A helical patch of aromatic and leucine side chains, bordered by charged residues, poses a mixed chemical problem: a binder must cover the oily surface without burying a charge that has no partner. The patch belongs to a transcriptional regulator with an XRE-family helix-turn-helix domain from Mucilaginibacter sp. SG538B, and the binder is an 82-residue miniprotein. All structures and outcomes here are computer predictions, with nothing measured.

Target sequence, possibly one domain of the protein: MGARKKAKPVTETEKEYFKRMGARLKFYRLLRGYTNYEAFANEFDFPRSTYGKYERGANITLLTLNRILKALEVEYDEFHSGLNSDSSD

Starting binder: SEEIEERTLRKLKELAKRTDNDEDILTAIEVFFEMFGYDAMSEKFAEELSKHLSPEGQEKLKAILKEYKAKAEAERAAEAAQ

The predicted pose of the binder on its target:
Amino acid sequence: MGARKKAKPVTETEKEYFKRMGARLKFYRLLRGYTNYEAFANEFDFPRSTYGKYERGANITLLTLNRILKALEVEYDEFHSGLNSDSSD
Amino acid sequence: SEEIEERTLRKLKELAKRTDNDEDILTAIEVFFEMFGYDAMSEKFAEELSKHLSPEGQEKLKAILKEYKAKAEAERAAEAAQ
């Protein structure tokens, strides 16, 4: 069938964005009352080690992100507010 | 908005009461400032949160406050220069 196209490497700026996204996930988990990420992942049926990697900045699909945000009870636009270092600008 | 900001501050205070982990509190404060800006948390509220930190955590908080204050001042200066 088709050969898979080789993906471009993740840049340092993109890695930093995923780290900020992961910190934001941790923020909302903590505020929801789950001080243990494994307990959160287990309760909402996310694989524990995989969920932990997302909080540490692993790349995450849009589908998976939406499922996590539903579990966190956070709206998509609230989650992304200020994530790209706007500015005050 | 302000309702979300105020609700978030209440939750941050509750987090600080229920965790012994400085890094959880410090991460939450950094994200709060990223979302709402330095001026959204009063100095008195930050001092209250600081009481839940170890001495090492309190020093890290001082560095965070200095960093975000400097960012806010730089942003205001850039706007004034337009």

The starting design is the first running best. From its first helix, K11 and L15 rest against target L31 and L30, while R18 hydrogen-bonds to the L30 backbone. From its second helix, A28, V31 and M35 surround target F27, D24 forms a salt bridge with K26, and E34 pairs with R20 and R24. Every change named below is in the binder.

## Candidate 1

Q: What does V31Q, in the second helix, do to the ranking?

A: It stays about the same, so the change is not kept. Like valine, glutamine lies against target A23, R24 and F27, and its amide adds a hydrogen bond to R24. Binder R7 gains a salt bridge with target E78, but E34 loses its bridge to R24 and R18 its backbone bond. These gains and losses may cancel.

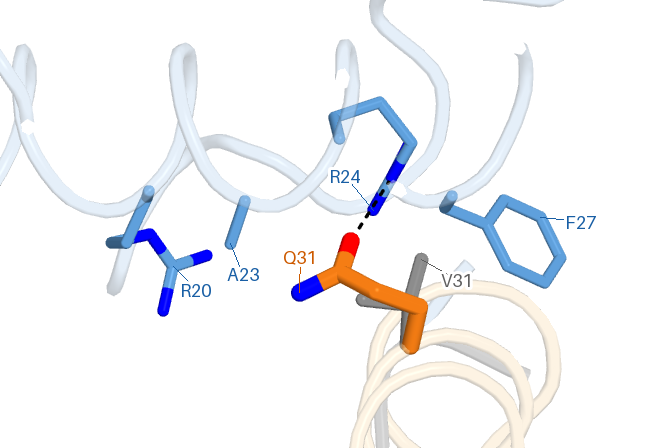
V31Q beside target R20, A23, R24 and F27, with the old side chain gray, the new one orange and target residues blue. In every panel, a dashed line is a polar contact in that particular model; some don't hold up in repeat predictions, and the text doesn't count them.

## Candidate 2

Q: How does R18W/E75T, in the first and fourth helices, compare with the running best?

A: It ranks about level and is set aside. Tryptophan gives up arginine's hydrogen bond to the target L30 backbone and leans on G33 and T35 instead, perhaps an even trade. Binder position 75 goes from grazing target S88 to making no lasting contact.

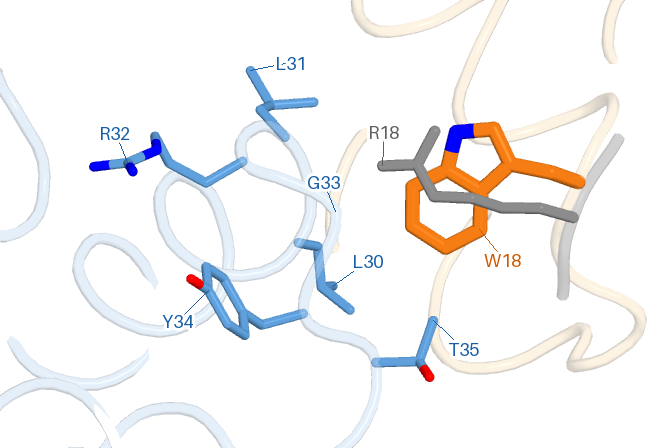
R18W near target L30, L31, R32, G33, Y34 and T35.

## Candidate 3

Q: What follows when A28S adds a hydroxyl to the second helix?

A: Predicted binding is essentially unchanged, and the starting design remains the running best. Serine is nearly as small as alanine and sits against target F27 in the same way. Binder I4 and R7 pick up target E78, and L15 reaches L31, without an evident benefit.

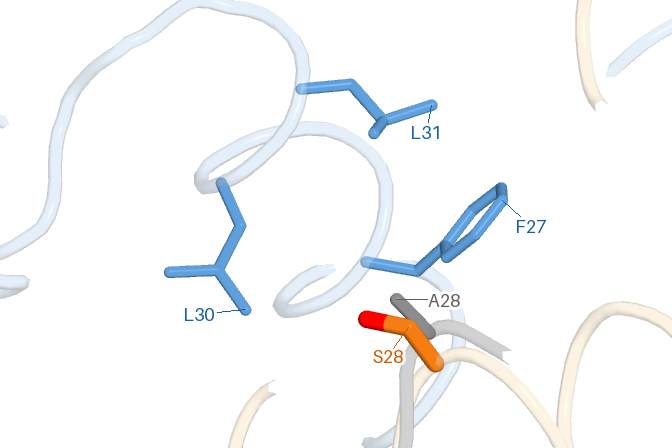
A28S with target F27, L30 and L31.

## Candidate 4

Q: How does the combination V31Q/E75K fare?

A: It ranks better and becomes the running best. Q31 again keeps valine's contacts and hydrogen-bonds to target R24, while binder R7 gains its bridge to E78 and E34 loses its bridge to R24. K75 has no persistent partner. Since V31Q alone made no difference, E75K appears to contribute, by itself or together with Q31, but the contacts do not show how.

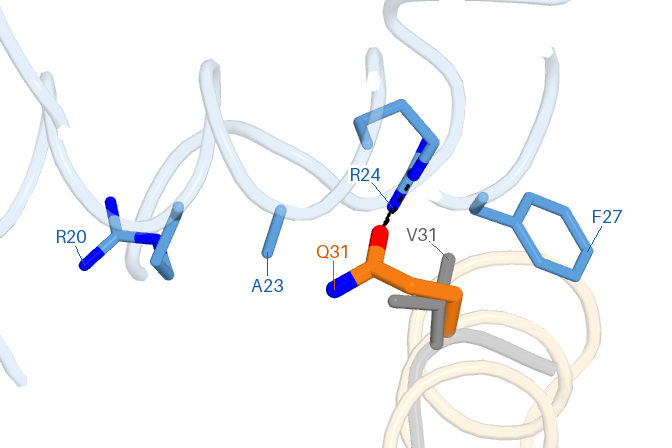
V31Q amid target R20, A23, R24 and F27.

## Candidate 5

Q: What is the effect of S50A/A78K, in the third and fourth helices?

A: The ranking hardly moves, and neither change is carried forward. Neither position holds a contact with the target before or after, which probably explains the indifference.

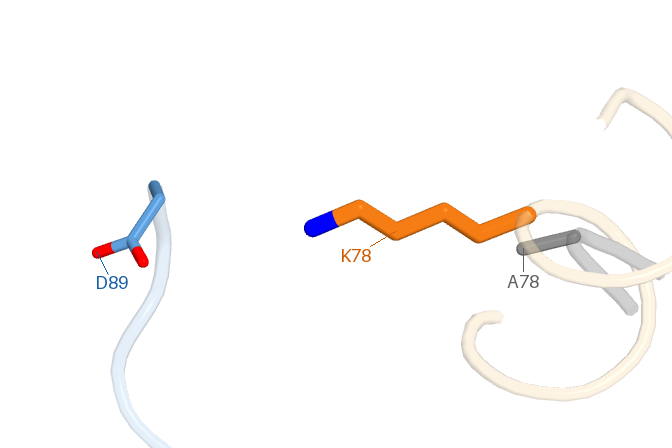
A78K and target D89, with the old binder laid onto the new pose.

## Candidate 6

Q: Where does K11I/Q31W/E34D, spanning the first two helices, rank?

A: It ranks far worse and is discarded. No reliable pose emerges, so the new contacts are unknown. In the running best, K11 lies along target L31, Q31 fits against A23, R24 and F27, and E34 only brushes R24, S81 and G82. Tryptophan may be too bulky for glutamine's place, and branched isoleucine may fit poorly where flexible lysine did, but the three effects cannot be separated.

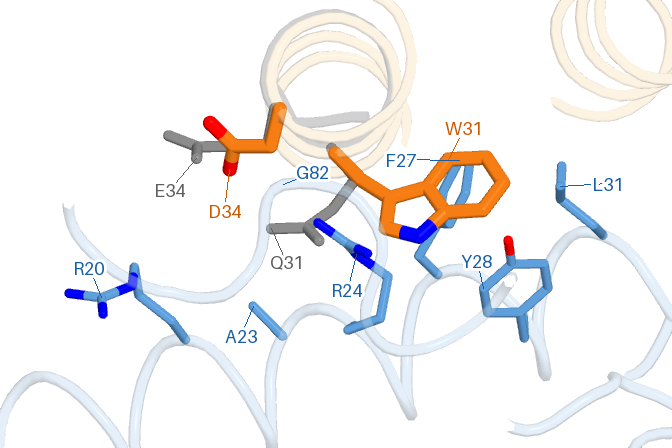
Q31W and E34D laid onto the earlier design's pose, with target R20, A23, R24, F27, Y28, L31 and G82.

## Candidate 7

Q: What happens with the three hydrophobic changes K11L/A28I/Q31W?

A: This is a far poorer predicted binder, and it is dropped. Again the model cannot place it with confidence. Binder positions 28 and 31 both adjoined target F27, so enlarging them could crowd the ring, and tryptophan lacks the amide that bonded to R24. Q31W is shared with candidate 6, but so is the loss of K11, leaving the cause open.

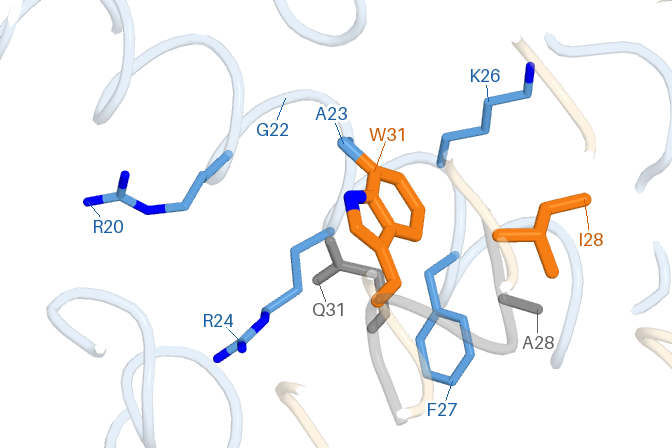
Q31W and A28I with target R20, G22, A23, R24, K26 and F27.

## Candidate 8

Q: How does T8Y/D24V/A28W, also in the first two helices, turn out?

A: It is expected to be a much weaker binder, so the running best stands. Its pose is too uncertain to read. Small T8 and A28 both touched target F27, and two large rings may not fit there. Valine also removes the charge with which binder D24 paired with target K26. No single change can be blamed.

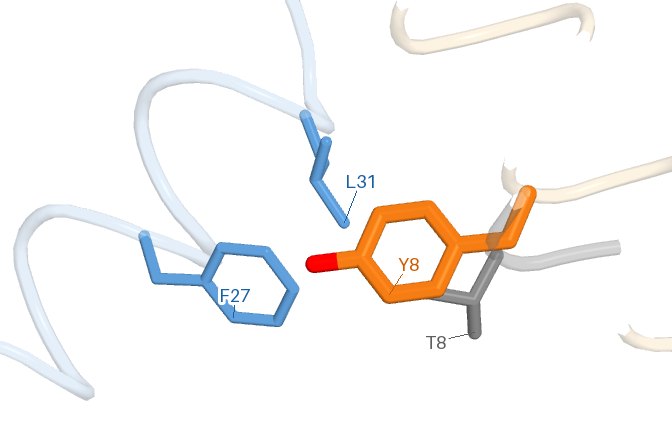
T8Y laid onto the earlier design's pose, beside target F27 and L31.

## Candidate 9

Q: What does the charge reversal K44E do in the third helix?

A: It leaves the ranking much as it was and is not adopted. Neither lysine nor glutamate engages the target here. The salt bridge from binder D24 to target K26 disappears with no clear penalty, suggesting that this pair is dispensable.

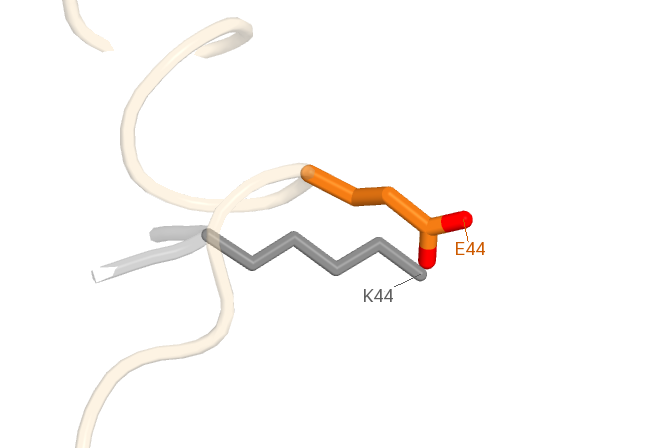
K44E, with no target residue close enough to be drawn.

## Candidate 10

Q: What comes of shortening a second-helix side chain by one carbon with Q31N?

A: The candidate ranks worse, so glutamine stays. Asparagine still touches target A23 and F27 but loses both the packing and the hydrogen bond with R24. Binder D24 also leaves K26 and touches T35. Valine and glutamine both lay against R24, so the likely problem is an amide too short to reach it, combined with less nonpolar surface than valine offers.

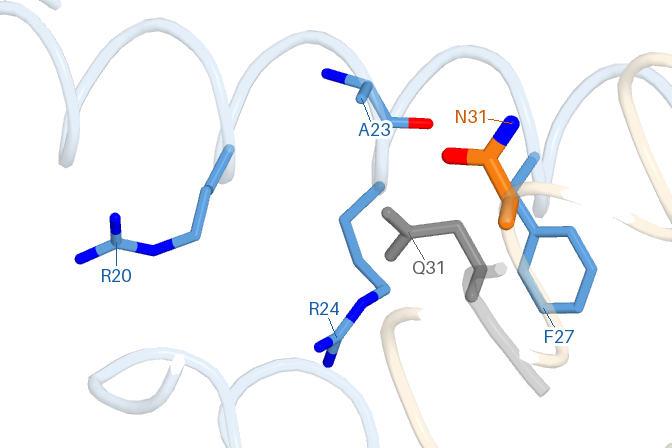
Q31N with target R20, A23, R24 and F27.

## Candidate 11

Q: How does A28S fare on a binder that now carries V31Q/E75K?

A: It ranks far better and takes over as the running best. Serine meets target F27 just as alanine did, and the only addition is binder L15 reaching target L31. That contact also appeared in candidate 3, where the ranking did not move, so contacts do not explain the size of the gain. The value of S28 seems to depend on one or both of the earlier changes.

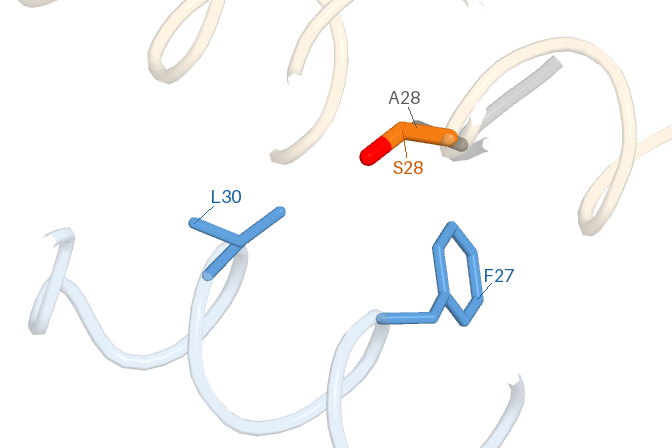
A28S next to target F27 and L30.

## Candidate 12

Q: What is the outcome of T8V/T27E/E34D, across the first two helices?

A: The result is a better predicted binder, and all three changes are carried forward. Valine keeps threonine's shape and its contact with target F27, while replacing a hydroxyl with a methyl that should suit the ring. Binder T27 had no regular partner, whereas E27 forms a salt bridge with target K26. D34, like E34, only skims R24, S81 and G82. The first two changes are plausible contributors, though neither is tested alone.

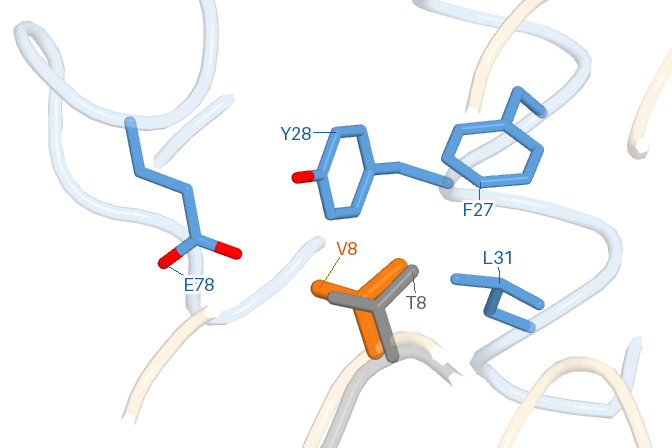
T8V with target F27, Y28, L31 and E78.

## Candidate 13

Q: How does K11Y, alone in the first helix, affect the prediction?

A: The design ranks far worse, and lysine is retained. Its flexible carbon chain lay against target L31, but with tyrosine no dependable pose is found. Here one change is responsible. Along with the isoleucine and leucine candidates, it suggests that this position suits a flexible chain with a charged tip more than a ring or a branched hydrophobe.

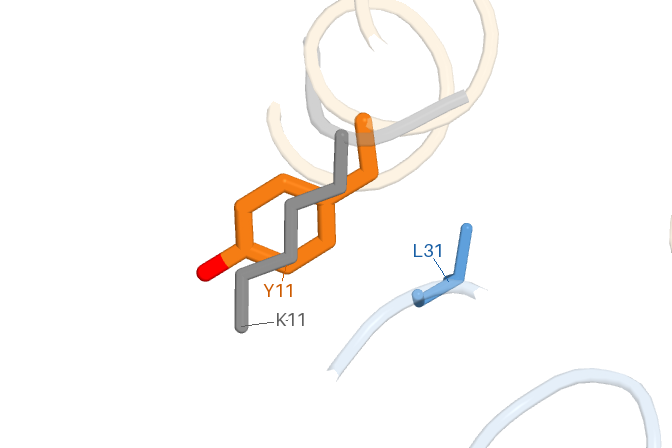
K11Y laid onto the earlier design's pose, beside target L31.

## Candidate 14

Q: What do the first-helix changes L15Y/R18Q bring?

A: They give a poorer predicted binder and are left behind. Tyrosine still covers target L30 and L31, but glutamine loses arginine's bond to the L30 backbone and finds no replacement. Binder V8 and K11 now reach target E78, while the D24 bridge to K26 and the Q31 bond to R24 vanish. The larger ring may shift the binder, or position 18 may need some contact, as tryptophan supplied in candidate 2.

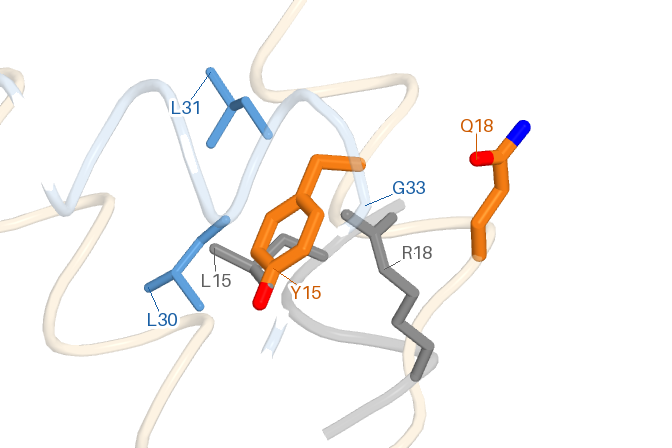
L15Y and R18Q with target L30, L31 and G33.

## Candidate 15

Q: What happens when D34A removes a charge from the second helix?

A: Predicted binding stays about even, and D34 remains. Aspartate and alanine both make only glancing contact with target R24, S81 and G82, so the acid seems to add little in this design.

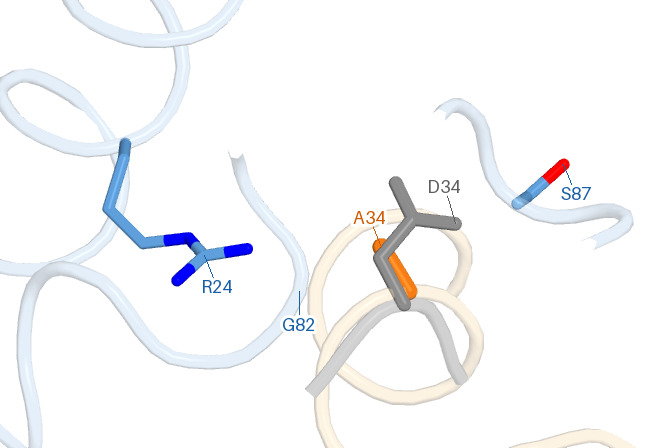
D34A near target R24, G82 and S87.

## Candidate 16

Q: How does K11E/D24P, in the first and second helices, compare?

A: It ranks about the same, leaving the running best in place. Glutamate preserves the contact with target L31 and adds a salt bridge to R32, consistent with position 11 accepting a flexible chain of either charge. Proline loses the bridge to K26 and only grazes L30, and binder R7 comes close to the like-charged target R32. Gains and losses may offset each other.

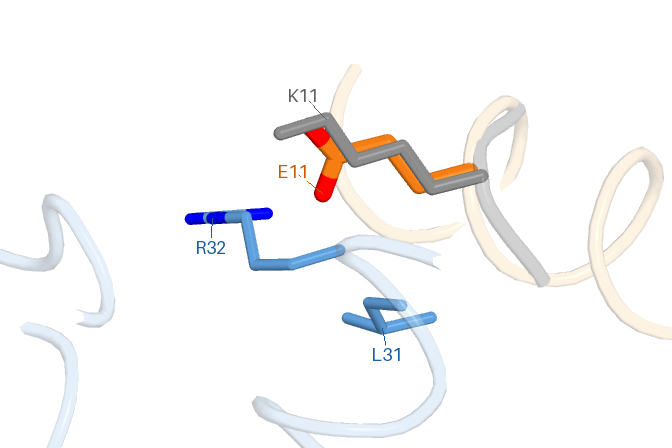
K11E with target L31 and R32.

## What the predictions favor

The best design overall is candidate 12, which carries T8V/T27E/A28S/V31Q/E34D/E75K. It ranks far better than the start, and its interface is modelled with confidence.

Final binder: SEEIEERVLRKLKELAKRTDNDEDILESIEQFFDMFGYDAMSEKFAEELSKHLSPEGQEKLKAILKEYKAKAEAKRAAEAAQ

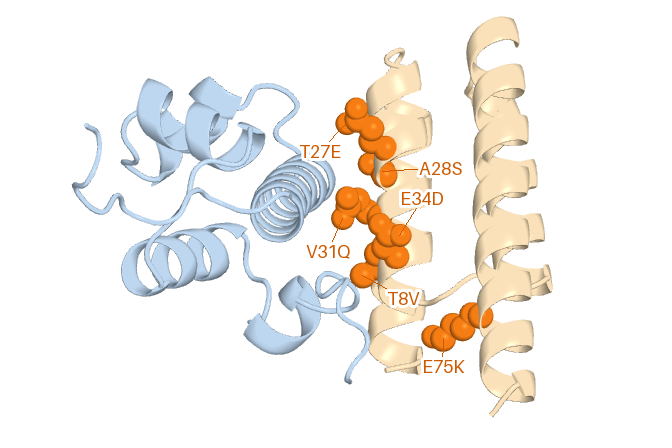
The whole final complex, with the target pale blue, the binder pale orange and side chains that differ from the start as orange spheres.

The predictions favor a close fit around target F27, built from binder V8, S28, Q31 and M35. Positions 8 and 28 appear to need small side chains, with serine preferred at 28 in the V31Q/E75K background. At 31, glutamine covers the ring and reaches target R24, while asparagine falls short.

Target L30 and L31 are covered by binder L15 and the chain of K11, with R18 bonding to the L30 backbone. Position 11 seems to want a flexible, charged residue. Around the rim, the favored design matches charges, setting binder D24 and E27 against target K26 and R7 against E78, although the D24 bridge appears expendable. Binder positions 34, 44, 50 and 78 tolerate the changes tried.

The main thing to avoid is added hydrophobic bulk beside target F27 and L31. Every candidate with an aromatic ring at binder position 8, 11, 28 or 31 is expected to be a much weaker binder, although only K11Y shows this in isolation.